The target is a DUF5082 domain-containing protein from Weissella. Its binding site is a long, mostly helical surface, where hydrophobic side chains run between polar and charged ones. The binder is a 70-residue miniprotein with two helices. All structures and outcomes here are computed predictions, untested by experiment.

Target sequence: MVVKKDKSQEERAEYQTKIKRKEADIEDFQKNQKSFEQSVNGFNETLNTAYGNLREVHDNDRRWGITMDKQIEADSRKVSEVVKLVQDQNEQISQFFKQTKKKTLNEIDELEGEKKALPWD

Starting binder: YESREERKRRRRRILEDLEDLTDPFYDRLLDFVRKLAPRSGNPDLRGALEELIESSRRAIRRLLRRILRL

In silico complex, binder last:
Amino acid sequence: MVVKKDKSQEERAEYQTKIKRKEADIEDFQKNQKSFEQSVNGFNETLNTAYGNLREVHDNDRRWGITMDKQIEADSRKVSEVVKLVQDQNEQISQFFKQTKKKTLNEIDELEGEKKALPWD
Amino acid sequence: YESREERKRRRRRILEDLEDLTDPFYDRLLDFVRKLAPRSGNPDLRGALEELIESSRRAIRRLLRRILRL
Repeated sequence: MVVKKDKSQEERAEYQTKIKRKEADIEDFQKNQKSFEQSVNGFNETLNTAYGNLREVHDNDRRWGITMDKQIEADSRKVSEVVKLVQDQNEQISQFFKQTKKKTLNEIDELEGEKKALPWD
Repeated sequence: YESREERKRRRRRILEDLEDLTDPFYDRLLDFVRKLAPRSGNPDLRGALEELIESSRRAIRRLLRRILRL
């Protein structure tokens, strides 16, 4: 198989440009994933701290009696449910990041295969 | 000792600060999902994640409003 190098050289350069762009996308996905995880961890810490402070305020107001205590306990269970929802949300979004990265890596592999199939001579 | 009115003001401030952080946090989560959705190749997964994020936002908002009424 004999092909003029000038034509394959231009096609090879076009594939390399596409590959480099997708490699940059992977770096960007990794940065976004880290930023996302930090945001989720920060929010969960803030939510837990805020509820702990609210519980302290309620504990200091003893004159409200049993009805307020039942409401405070119900609110504590709701906070726990929301924390779990946020954790489950984080896990699902992390799988979304992983699936998107895997798809991009597969596209790079396809482009590299197409580039390697180009004639040299 | 903290007076009753001081405790009410502190309680309200804590809840208002958390409410002020809630919407920007969930908006950032939506932005992350929307930036990645075209690359995933699965439109059903994007919609499911957006609904999960909005359901979680609604749950927190209902909780904060209930606590604020106290």

## Variant 1: position 25

Assuming the binder acquires F25->W, the complex is predicted to be less stable. F25, in the first helix, lies against target V40 and F43. The larger indole may fit poorly there, but the variant has no reliable pose to confirm this.

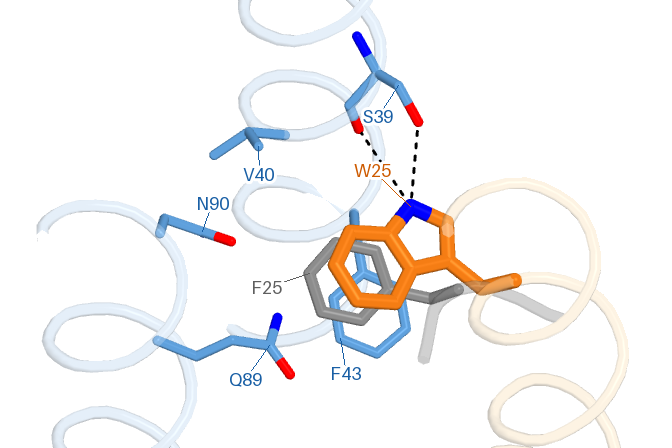
F25->W near target S39, V40 and F43, with the old side chain gray, the new one orange and target residues blue. Only one of the repeated predictions is pictured each time, with dashes for its possible hydrogen bonds; the description keeps to bonds found in a majority of the models.

## Variant 2: positions 7, 60 and 63

R7->K, I60->K and L63->Y together weaken predicted binding greatly. Originally, R7 pairs with target D61, I60 touches target F43 and V82, and L63 meets target D75, K78 and V79. Burying a lysine at 60 could be costly, but the pose is uncertain and the three effects cannot be separated.

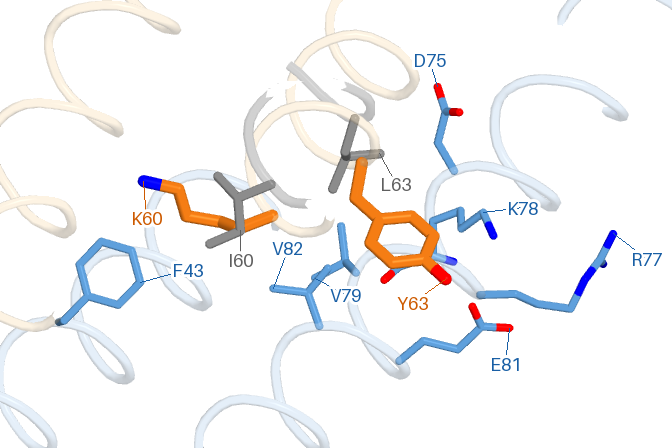
L63->Y and I60->K, overlaid on the earlier design's pose, near target F43, K78, V79 and V82.

## Variant 3: position 67

Following I67->M, the complex shows improved binding in the model. Near the end of the second helix, I67 touches only target D75. The longer, flexible methionine also reaches target K78, probably using the hydrocarbon part of that lysine. Binder Y26 and S56 gain hydrogen bonds to target Q89 as well. This becomes the best design so far.

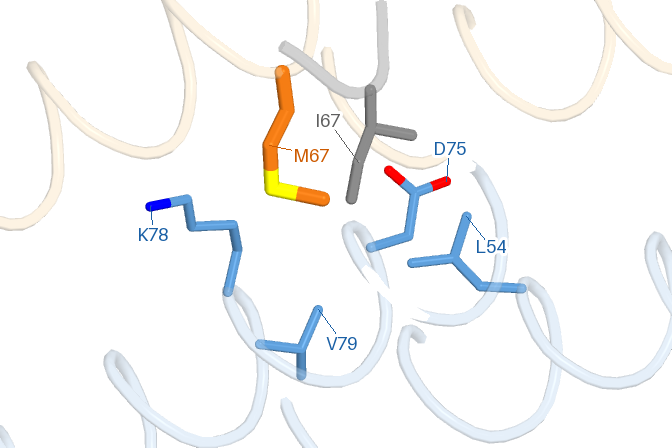
I67->M beside target D75 and K78.

## Variant 4: positions 36 and 63

With L36->A and L63->I, predicted binding improves. L36 contacts target F29, N32 and F97, whereas alanine sits against three target phenylalanines, F29, F96 and F97. Position 63 keeps target K78 and V82. A smaller residue at 36 may let the helix settle closer, since binder F32 gains a backbone hydrogen bond to target N32, though neither replacement is tested alone. Both are carried forward.

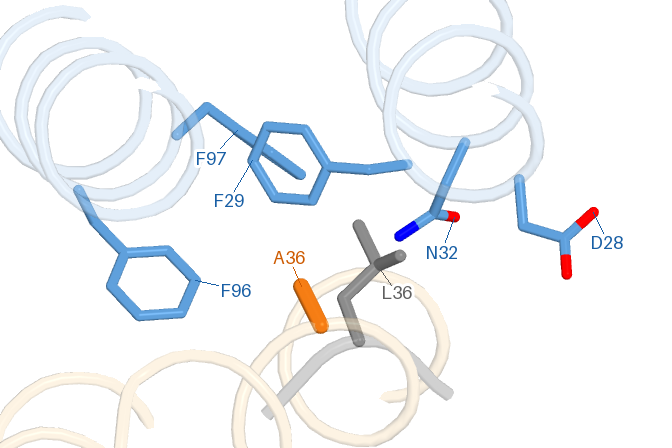
L36->A among target F29, N32, F96 and F97.

## Variant 5: positions 4 and 14

Assuming the binder acquires R4->P and I14->L, the complex is expected to be less stable. Proline gives up the contact R4 makes with target W64. I14 spans target A50, N53 and L54, but leucine retains only N53, suggesting that side-chain shape matters here. Either loss could contribute, and both replacements are dropped.

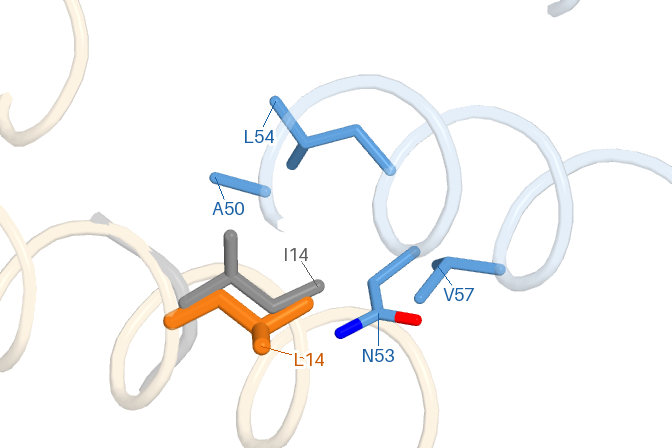
I14->L near target A50, N53 and L54.

## Variant 6: position 11

R11->M weakens predicted binding. In the best design so far, this first-helix arginine lies against target L54 and forms a salt bridge with target D75. Methionine preserves the first contact but cannot make the second, so the missing charge is the likely cause. R11 stays.

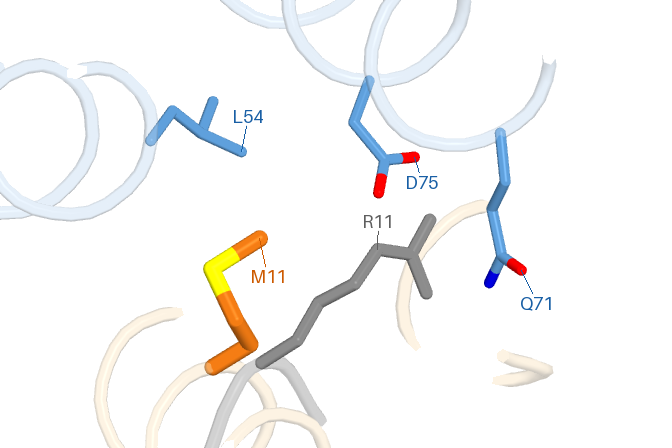
R11->M near target L54 and D75.

## Variant 7: positions 11 and 25

Following R11->E and F25->M, the modelled complex shows severely impaired binding. Glutamate still touches target L54, but loses the salt bridge and brings a like charge toward target D75. Methionine keeps F25's contacts with target S39, V40 and F43 and adds F36. The charge reversal fits the previous result, although methionine may share the blame.

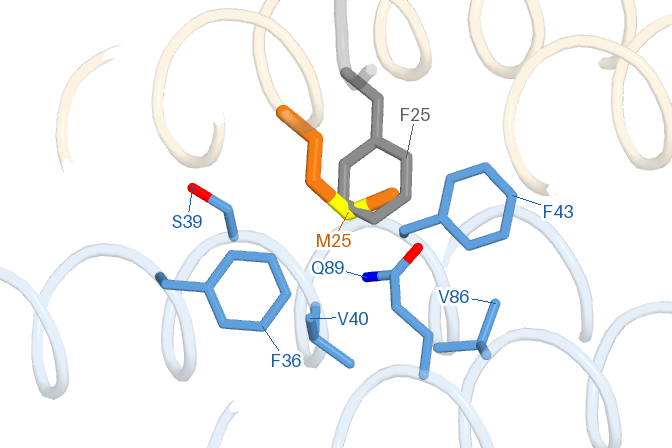
F25->M near target F36, S39, V40 and F43.

## Variant 8: position 56

With S56->R, predicted binding holds about steady. Serine, midway along the second helix, only grazes target Q89. Arginine lies along target L85 and Q89 and pairs with D88. Exposure to water may make that salt bridge worth little, and the replacement is not kept.

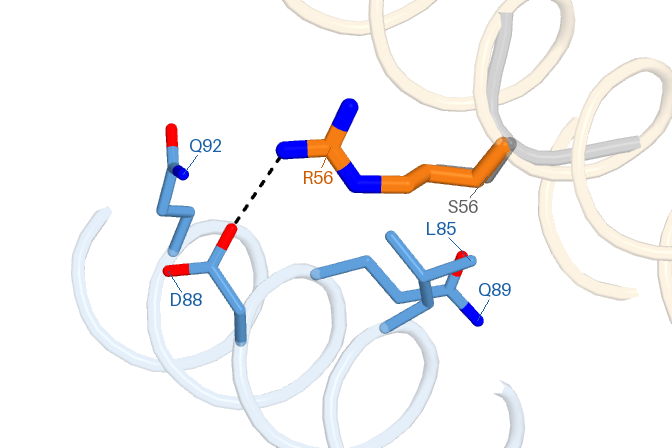
S56->R near target L85, D88 and Q89.

## Variant 9: position 29

Assuming the binder acquires L29->D, the computed complex is less stable. L29, in the first helix, rests on target F36. Aspartate remains there and hydrogen-bonds to target Q89, but that probably fails to repay the cost of stripping water from a charge beside an aromatic ring.

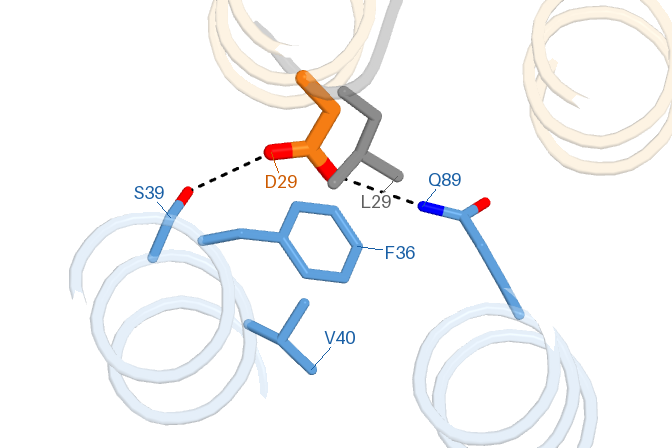
L29->D near target F36 and Q89.

## Variant 10: positions 4, 29 and 56

R4->L, L29->K and S56->R weaken predicted binding sharply. Leucine keeps R4's contact with target W64, and R56 reaches target L85 and Q89. Lysine retains target F36, adds I93 and hydrogen-bonds to Q89, while nearby binder F32 loses several contacts. Since S56->R alone is neutral, another charge at 29 is a plausible culprit, though R4->L may contribute.

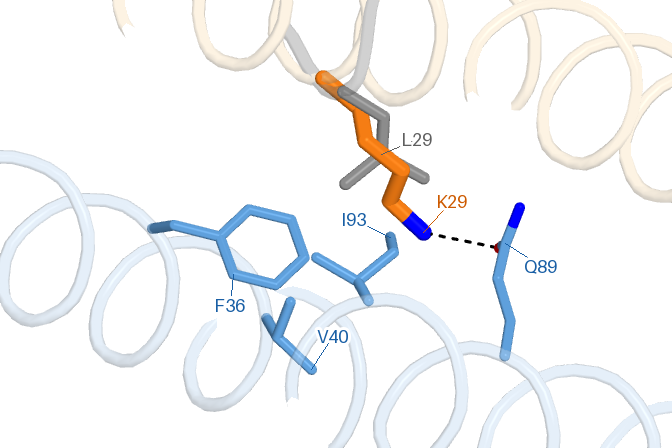
L29->K near target F36, Q89 and I93.

## Variant 11: positions 1, 4 and 7

Following Y1->M, R4->L and R7->Y, the complex shows impaired binding in the prediction. Neither residue at 1 engages the target steadily. L4 touches target M68 as well as W64. Tyrosine trades R7's contacts with target N60 and D61, including the salt bridge, for V57, M68 and Q71. The new packing apparently does not compensate for removing two arginines.

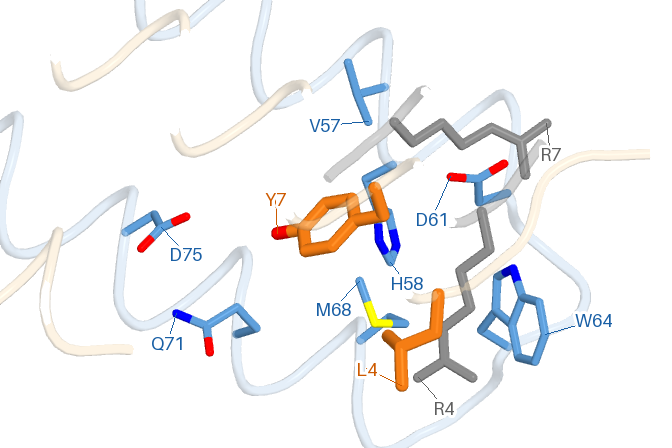
R7->Y and R4->L near target V57, D61, W64, M68 and Q71.

## Variant 12: position 35

With K35->R, computed binding is essentially unchanged. Lysine, late in the first helix, brushes target N32, and arginine hydrogen-bonds to it. That bond may simply replace one to water. K35 is retained.

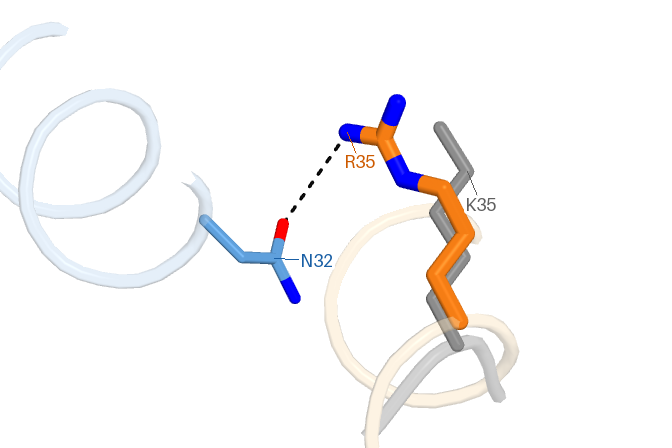
K35->R beside target N32.

## Variant 13: positions 25 and 60

Assuming the binder acquires F25->Y and I60->V, the complex is predicted to be about as stable as before. Tyrosine keeps target S39 and F43, loses V40, and hydrogen-bonds to Q89 and N90. Valine touches target V82 and L85, as isoleucine does. Small gains and losses may cancel, and neither replacement is adopted.

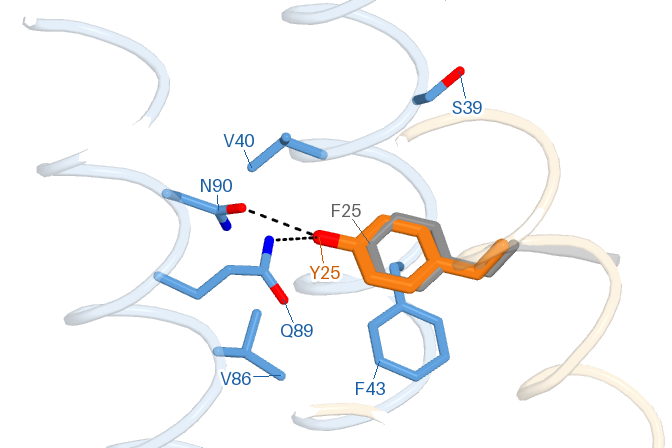
F25->Y near target S39, F43, Q89 and N90.

## Variant 14: positions 2 and 25

E2->N and F25->M greatly weaken predicted binding. Asparagine loses E2's marginal contact with target N60. Methionine holds target V40 and F43 but loses S39, and binder F32 slips from target N32, S35 and S39. Both variants containing M25 fare very poorly, which casts suspicion on it without isolating its effect.

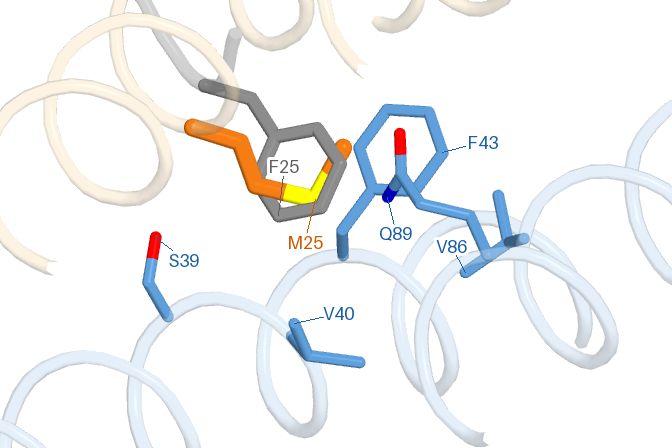
F25->M near target S39, V40 and F43.

## Variant 15: positions 15, 22 and 25

Following L15->I, T22->I and F25->Q, the complex shows improved predicted binding. In the first helix, L15 and T22 hardly reach target L54 and F43, respectively, and the isoleucines pack against them. Glutamine gives up target V40 but keeps F43 and hydrogen-bonds to S39. The group plausibly matches a surface that is both hydrophobic and polar, and all three are carried forward.

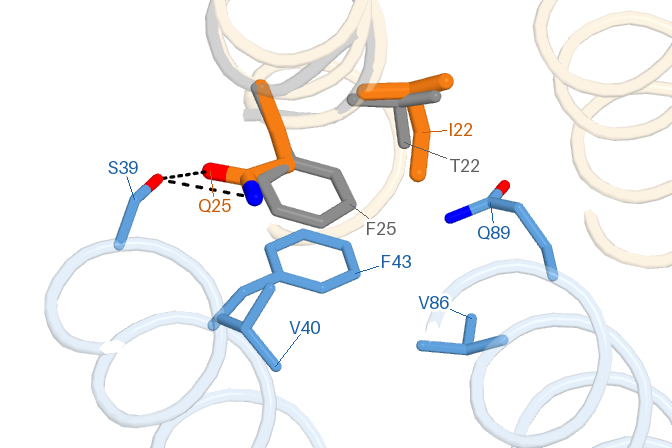
F25->Q and T22->I near target S39 and F43.

## Variant 16: positions 14 and 37

With I14->A and A37->I, modelled binding weakens. Alanine at 14 keeps target N53 and L54 but loses A50. Isoleucine at 37 makes no lasting contact, where alanine skims target F96. Binder I22 also loses target F43. Looser packing along the first helix may explain the result, and both replacements are dropped.

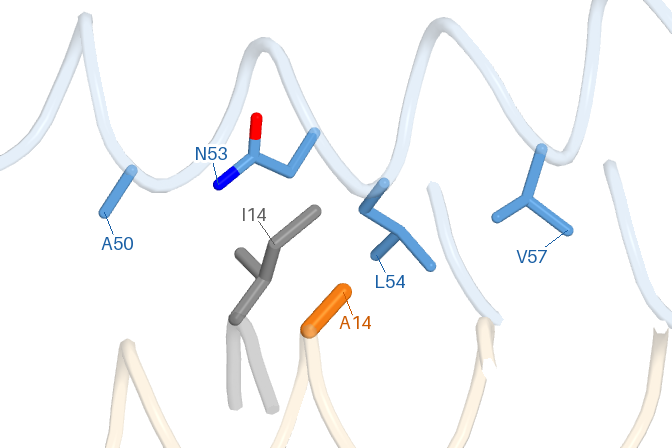
I14->A near target A50, N53 and L54.

## What the target favors

The best design overall is variant 15, which combines L15->I, T22->I, F25->Q, L36->A, L63->I and I67->M. It is predicted to bind far better than the starting binder, with a confidently modelled interface.

Final binder: YESREERKRRRRRIIEDLEDLIDPQYDRLLDFVRKAAPRSGNPDLRGALEELIESSRRAIRRILRRMLRL

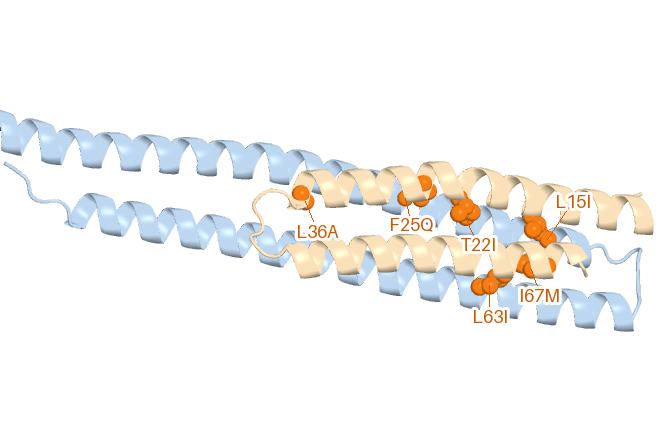
The final complex, with the target pale blue, the binder pale orange and the changed side chains as orange spheres.

The predictions favor a long hydrophobic seam. On the binder's first helix, I14, I15 and L18 cover target A50, L54 and L47, I22 meets target F43, and L29 and F32 meet target F36. A small residue at 36 suits the target's cluster of F29, F96 and F97. The second helix supplies aliphatic side chains: L45, L49 and I53 against target F96 and I93, I60 and I63 against target V82, and M67 along target K78.

Polar groups appear most useful at particular spots, with binder R11 pairing with target D75, and binder Q25 bonding to target S39 while touching F43. The predictions argue against losing the positive charge at 11 or placing a charge at 29, and against tryptophan at 25. Less certainly, since they come with other replacements, they disfavor methionine at 25, lysine at 60, leucine or alanine at 14, and removing the arginines at 4 and 7. Extra polar contacts from 35 or 56 bring no clear predicted gain.